# Fitting a minibinder to a phage tail assembly chaperone

The surface this binder covers combines short helices, strands and an acidic loop near the end of the target's chain. The target is a tail assembly chaperone from an unclassified Caudoviricetes phage, possibly a single domain of it, and the binder is a helical protein of 91 residues.

Target sequence: MTMNKTTGQFETADGTVHEGIRIMLQDKLQLERTARIKKWDVQESPFTTTAFLVWHAAKREKITELSFEEFSDQIIDATMDTEGDDSDLAQS

Starting binder: MSRHRRLVRRMVRDVLREFRREIRQRRGLSPELARELNERAAYRAVKAHPDMQALRRQPISPGQRLEIYITVLVLVQRYRRRLRRRIRARA

Predicted structure:
Amino acid sequence: MTMNKTTGQFETADGTVHEGIRIMLQDKLQLERTARIKKWDVQESPFTTTAFLVWHAAKREKITELSFEEFSDQIIDATMDTEGDDSDLAQS
Amino acid sequence: MSRHRRLVRRMVRDVLREFRREIRQRRGLSPELARELNERAAYRAVKAHPDMQALRRQPISPGQRLEIYITVLVLVQRYRRRLRRRIRARA
Repeated sequence: MTMNKTTGQFETADGTVHEGIRIMLQDKLQLERTARIKKWDVQESPFTTTAFLVWHAAKREKITELSFEEFSDQIIDATMDTEGDDSDLAQS
Repeated sequence: MSRHRRLVRRMVRDVLREFRREIRQRRGLSPELARELNERAAYRAVKAHPDMQALRRQPISPGQRLEIYITVLVLVQRYRRRLRRRIRARA
């Protein structure tokens, strides 16, 4: 049984791409805490949700030292992907 | 998890059906349509989806609801990227 892995990636304005950043449970837990404190509605903010998860994981892995606000201002984009089997979704 | 997995798959499928419809109606994926789909419309379609709204009323924990939302977001981002690559290869 293979657990699905969620990874993140981001591109900085100079064209550098960082990929393969593992999104862990602790990143999701911190998203929950931060959203509660800052009163974010996570489901209204898909870009913020994605950027935060990728940022927190990147900071935990020491890929970036920026604050979330600085990170958000300096990247072109952030996305997530999964390594699980998704063939059923692709066939429809 | 399997009950919510089925709901997630249905939501993603419906979003992808919407993408295909828009591309067909506009005879291709223009840069403007790609940005609109990438930046706002896909995520709003997931938020407004009847199954997502119904899920908010079910007796599940906030953490479980968040996990379902993140899963849908990741899968939509994956399929959107795959769809854009396929369309660019044909154009």

All structures here are computer models, and every binding effect is predicted from them, not measured. Each candidate makes replacements in the template, the best binder so far, and is compared with it. The starting template has no reliably modelled position on the target.

## Binder helices 1 and 4

Problem: What follows from R to A at position 20 and G to S at position 63?

Solution: Computed binding is about unchanged, and the template stays. A20 in helix 1 finds no lasting partner, and S63 in helix 4 only grazes target E32, so these small side chains seem to offer little grip.

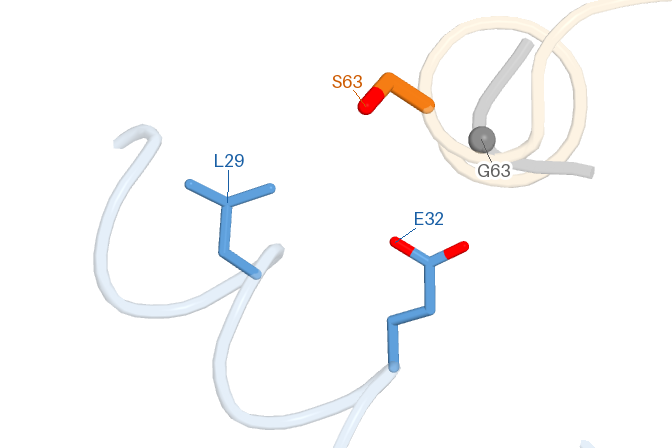
G to S at position 63 near target L29 and E32, with the old side chain gray, the new one orange and target residues blue. Each close-up shows one of several predicted models, with close polar atoms joined by dashes; the text goes by what most predictions agree on, which may be fewer bonds.

Problem: How do L to M at position 73 and V to K at position 74 fare?

Solution: The pair is predicted to be harmful and is dropped. Neither version of helix 4 docks convincingly, so no contacts explain the result.

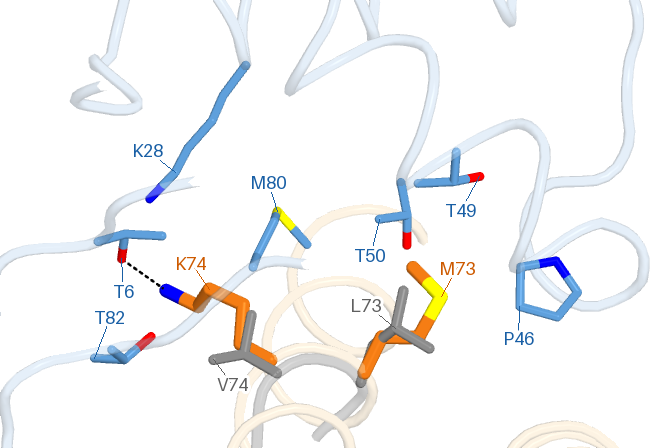
The replacements at positions 73 and 74, with target P46, T49, M80 and T82.

Problem: What about R to E at position 5 with Y to H at position 79?

Solution: The modelled interface improves greatly, and this candidate becomes the template. The binder now has a definite placement: E5 rests against target M1, while H79 hydrogen-bonds to target D86 and packs against it and A90. Histidine's compact, polar ring may suit this acidic loop, but either replacement could be responsible.

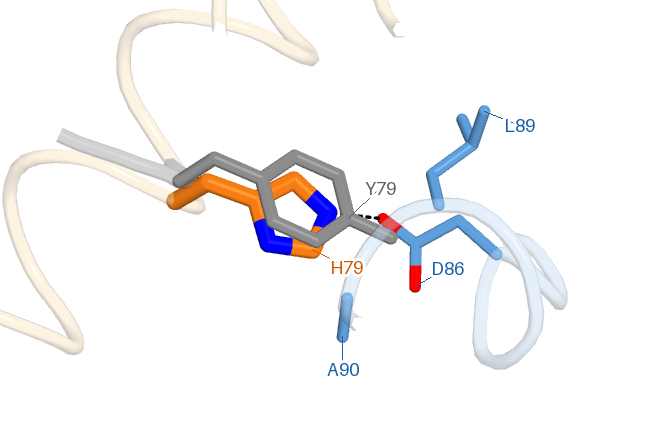
Y to H at position 79, with target D86, L89 and A90.

Problem: What comes of E to Y at position 5 and L to K at position 16?

Solution: Computed binding goes down, so both are discarded. Y5 trades target M1 for hydrogen bonds to S92, and K16 loses leucine's faint contact with target L89. Binder V12 also leaves L89, and binder R9 loses its salt bridge to target D88, suggesting that helix 1 sits less well.

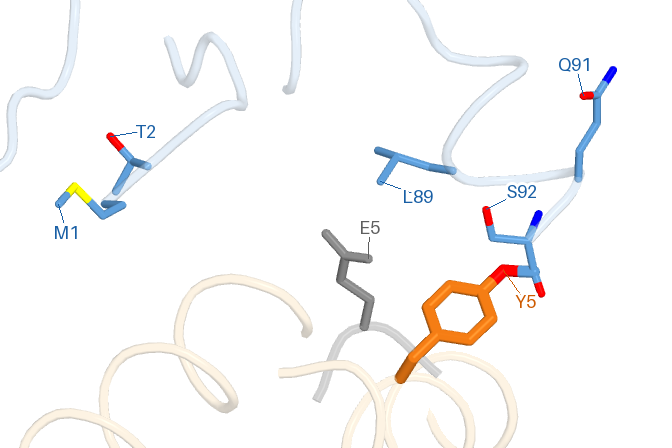
E to Y at position 5, with target M1 and S92.

## Binder helix 2 and the surface around target P46

Problem: What is the effect of Y to E at position 43 and R to Y at position 56?

Solution: They are predicted to be damaging and are not kept. Binder Y43 lies against target P46 and F47, whereas E43 puts a negative charge near target E44. In helix 3, Y56 still touches target Q43 but cannot make arginine's salt bridges to D41 and E44. Both replacements plausibly suit this acidic patch poorly.

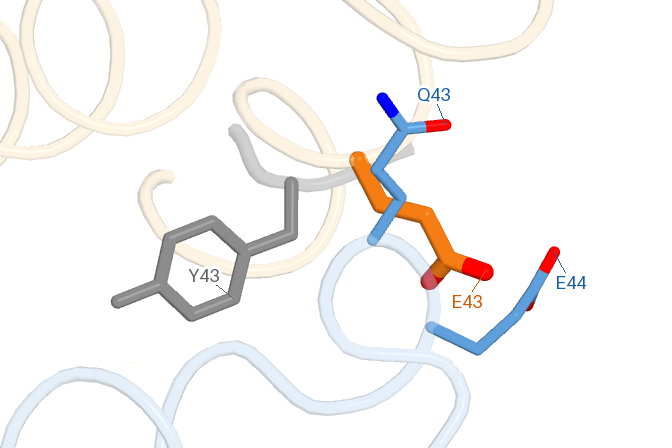
Y to E at position 43 near target Q43 and E44, with the old binder laid onto the new pose.

Problem: How does the template take K to Y at position 47 and R to K at position 84?

Solution: The modelled interface deteriorates, and the template stands. Binder K47 touches target E44 and P46, but Y47 keeps only E44, perhaps because a rigid ring fits less readily. Position 84, in helix 4, has no persistent contact either way.

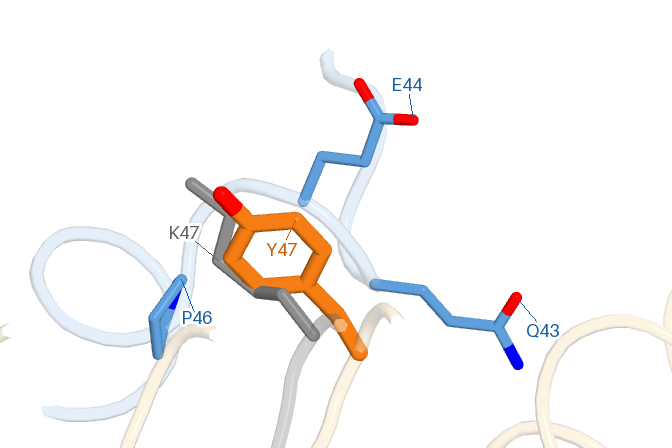
K to Y at position 47, with target E44 and P46.

Problem: Where do Y to K at position 43 and R to L at position 82 lead?

Solution: Computed binding falls sharply, no dependable docking remains, and the candidate is rejected. It removes both the ring against target P46 and F47 and the salt bridge from helix 4's R82 to target D86. Either loss could matter.

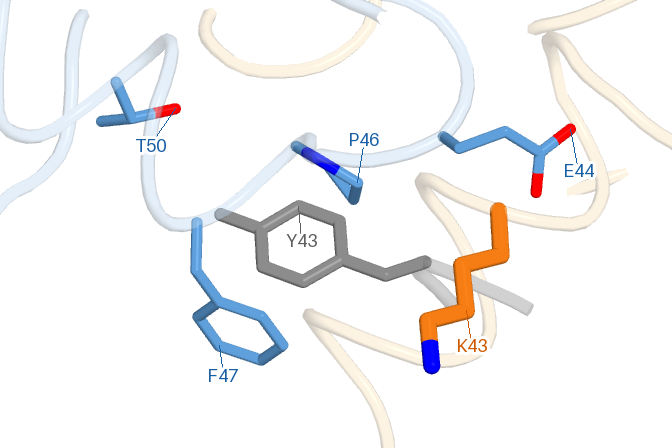
Y to K at position 43 near target E44, P46 and F47, with the candidate laid onto the template's pose.

Problem: And E to P at position 39 with Y to M at position 43?

Solution: These are predicted to be harmful and are left behind. P39 removes a negative charge near target D77 and packs against P46 and F47, but M43 holds none of tyrosine's contacts. Proline may also distort helix 2. Every candidate lacking Y43 has lost ground, hinting that its ring is useful, though it is never replaced alone.

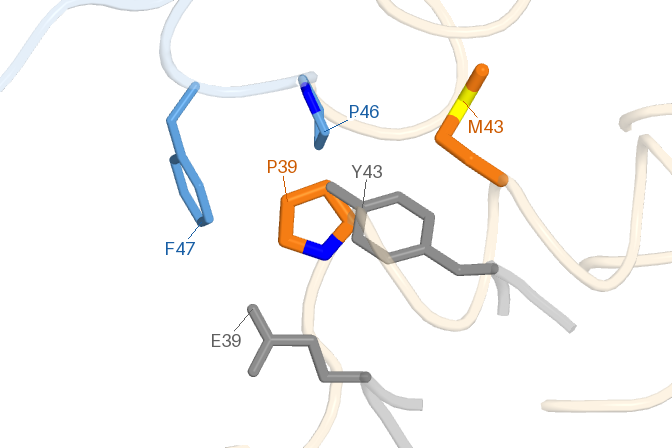
The replacements at positions 39 and 43, with target P46 and F47.

## Binder helix 4 along the target's strand and acidic loop

Problem: What do I to L at position 70 and R to L at position 78 do?

Solution: The modelled interface deteriorates severely, leaving no trustworthy placement, and neither is adopted. Binder I70 packs against target K28 and L53. Binder R78 forms salt bridges to target D81 and D86 and hydrogen bonds to the backbone of T82 and G84. Leucine's side chain can make neither kind of bond, a likely cost, although position 70 may contribute too.

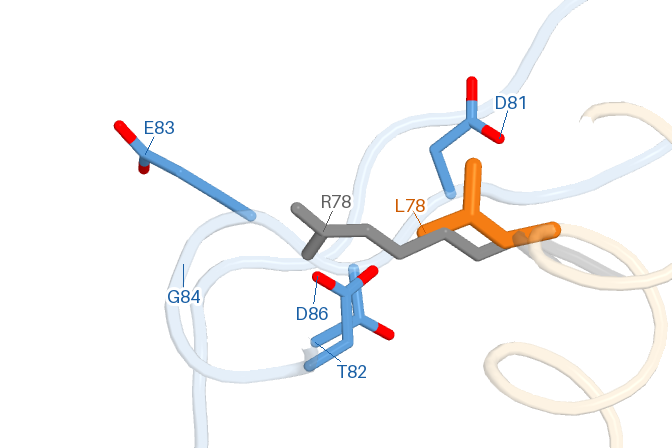
R to L at position 78, with target D81, T82, G84 and D86.

Problem: What happens with E to A at position 5 and Q to L at position 77?

Solution: The pair is predicted to be very damaging and is dropped, with docking again uncertain. It shortens the side chain that touches target M1 and removes Q77's hydrogen bonds to target T50 and the M80 backbone. Leucine there probably leaves those polar groups unpartnered.

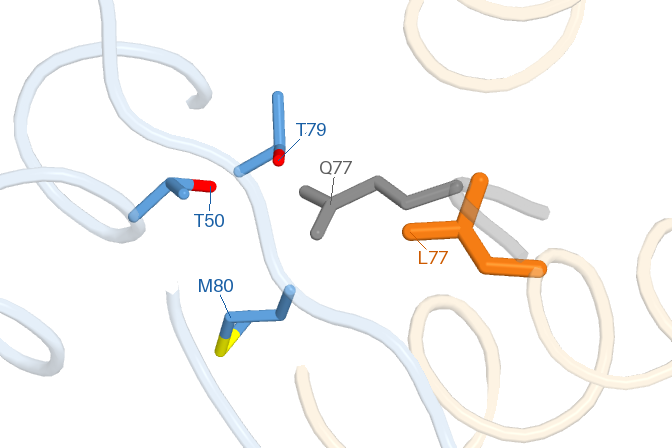
Q to L at position 77, with target T50 and M80.

Problem: How about K to L at position 47 and R to L at position 80?

Solution: Computed binding goes up, making this the new template. In helix 2, L47 keeps lysine's contacts with target E44 and P46. Binder R80 only brushes target T79, and L80 has no regular partner. Some nearby packing is even lost, so the contacts do not explain the gain.

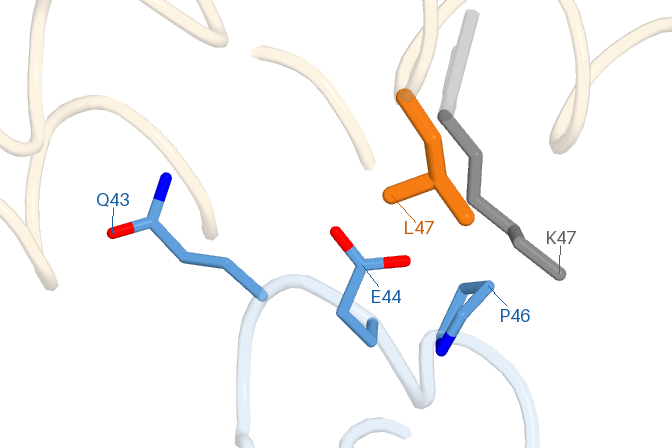
K to L at position 47, with target E44 and P46.

Problem: What results from E to R at position 67 and R to A at position 81?

Solution: Computed binding drops steeply, the placement becomes unreliable, and the template is retained. Binder E67 pairs with target K28, which would be expected to repel arginine. Binder R81 pairs with target D81 and hydrogen-bonds to T79 and the M80 backbone, all beyond alanine's ability.

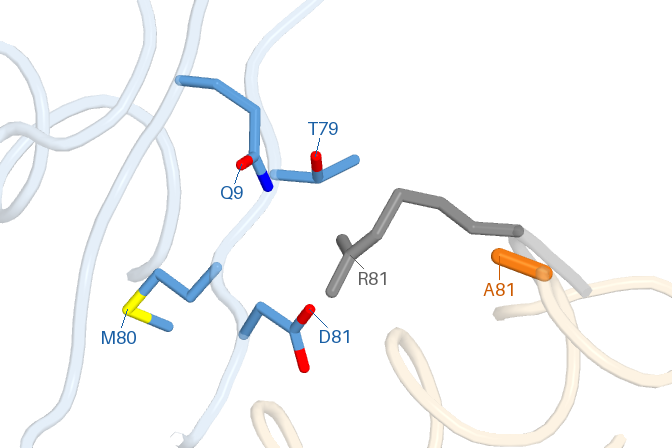
R to A at position 81, with target T79, M80 and D81.

Problem: How do Y to L at position 69 and R to H at position 78 compare with the template?

Solution: They are predicted to be strongly harmful and are discarded. L69 still touches target V42 but loses tyrosine's hydrogen bond to its backbone and the packing against Q43 and T49. H78 hydrogen-bonds to target D81 and T82, yet arginine's salt bridges vanish. Histidine is shorter and mostly uncharged, which may matter among these acids.

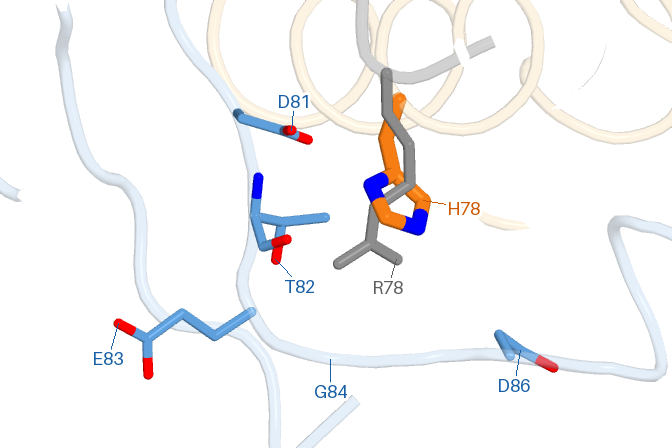
R to H at position 78, with target D81, T82 and D86.

Problem: What about Y to W at position 69 and R to K at position 78?

Solution: This combination is predicted to be advantageous and becomes the template. W69 gives up target T49 but keeps the V42 backbone hydrogen bond and the packing against V42 and Q43. K78 preserves the salt bridge to target D86 and the T82 backbone bond, though not the bridge to D81. The binder also shifts, and its E5, R13 and E36 gain contacts with target N4, D88 and F47, respectively. The gain may come from this new seating.

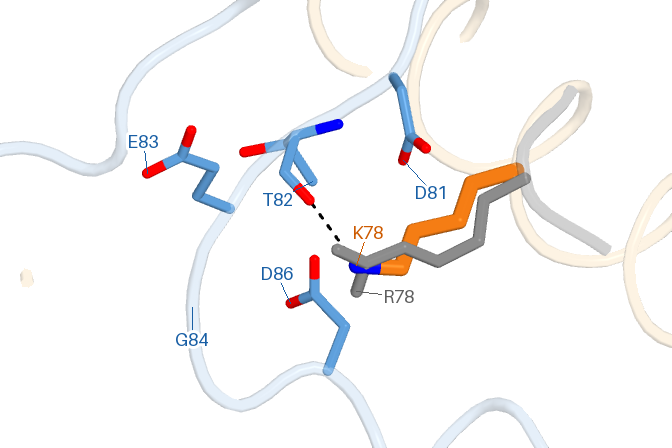
R to K at position 78, with target D81, T82 and D86.

## Binder helix 4 against the target's helices

Problem: What follows from I to L at position 70 and L to F at position 73?

Solution: The modelled interface deteriorates markedly, so the template stays. L70 keeps target K28 and L53 but loses L31, while F73 keeps P46 but loses T49 and M80. All these binder side chains are nonpolar, so shape is the likely issue.

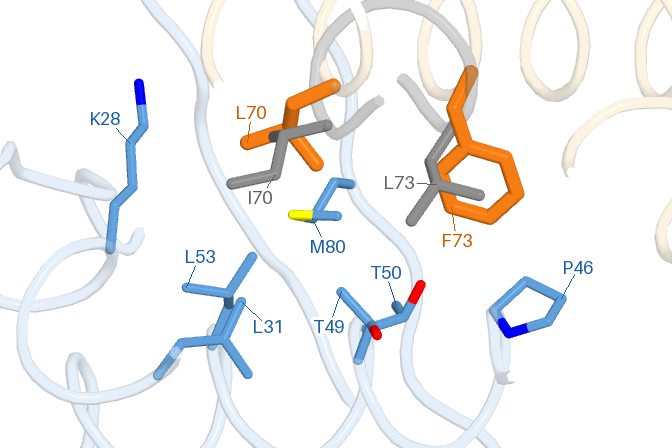
The replacements at positions 70 and 73, with target L31, P46, T49, L53 and M80.

Problem: What comes of W to Y at position 69 and H to R at position 79?

Solution: Computed binding goes far down, and neither is kept. Y69 holds tryptophan's contacts and regains target T49, while R79 leaves target D86 and L89 for A90. The new contacts of binder E5, R13 and E36 disappear. Earlier templates carry Y69, which casts some suspicion on R79 without isolating it.

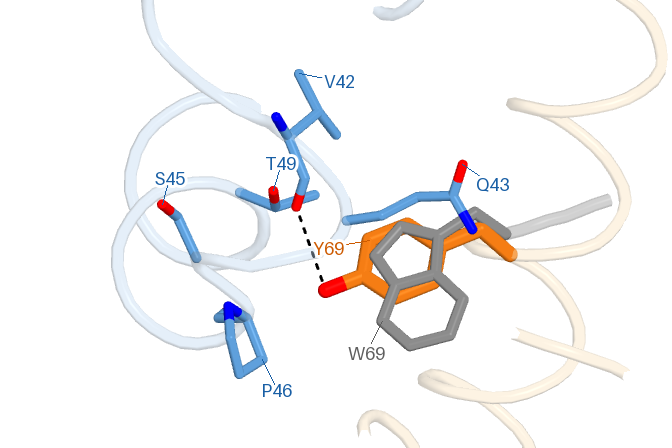
W to Y at position 69, with target V42, Q43 and T49.

Problem: How do R to A at position 40 and Q to N at position 77 fare?

Solution: The pair is predicted to be damaging and is set aside. In helix 2, A40 still touches target F47, as arginine does. N77 keeps the hydrogen bond to the target's M80 backbone and touches T79, but loses T50, probably because asparagine is one carbon shorter.

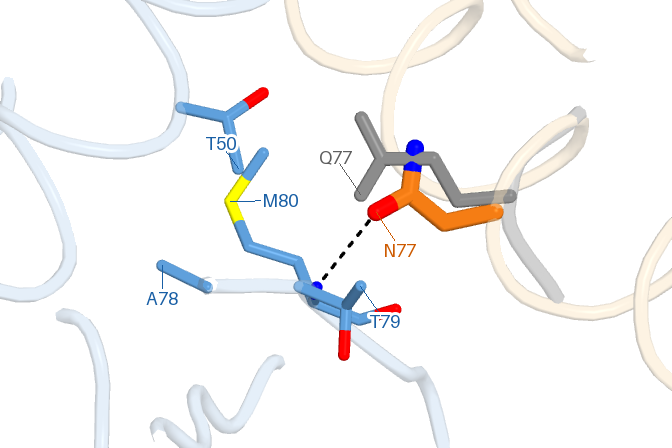
Q to N at position 77, with target T50, T79 and M80.

## The whole interface

The best design is the last template, carrying E5, L47, W69, K78, H79 and L80. Its interface is modelled with confidence, and its predicted binding far exceeds that of the start.

Final binder: MSRHERLVRRMVRDVLREFRREIRQRRGLSPELARELNERAAYRAVLAHPDMQALRRQPISPGQRLEIWITVLVLVQKHLRRLRRRIRARA

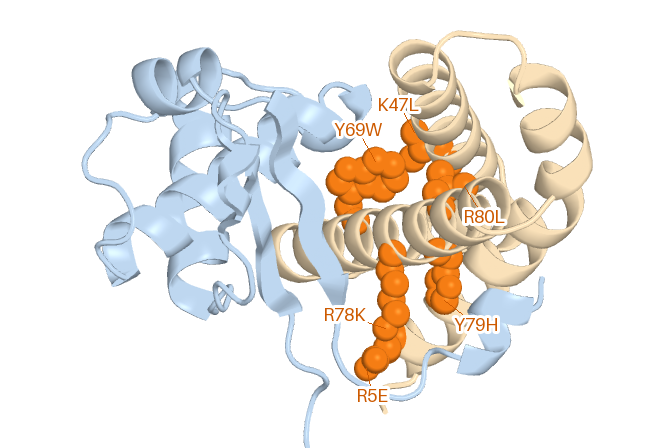
The final complex, with the target pale blue, the binder pale orange and side chains that differ from the start as orange spheres.

Since replacements come in pairs, each position's role is an inference. The predictions favor helix 4 as the main contact, with closely fitting nonpolar side chains at binder I70 and L73 against target L31, L53, P46 and M80. They favor a hydrogen-bonding aromatic at binder position 69 for the target's V42 backbone, and glutamine at 77 to span target T50 and M80.

Around this core, the models prefer complementary charges: binder E67 for target K28, and binder K78 and R81 for target D86 and D81. Binder H79 against target D86 and L89, and binder Y43 against target P46, support the edges. The predictions argue against reshaping the nonpolar core, shortening polar side chains that reach the target, removing positive charge facing its acidic loop, and putting like charges beside its K28 or E44.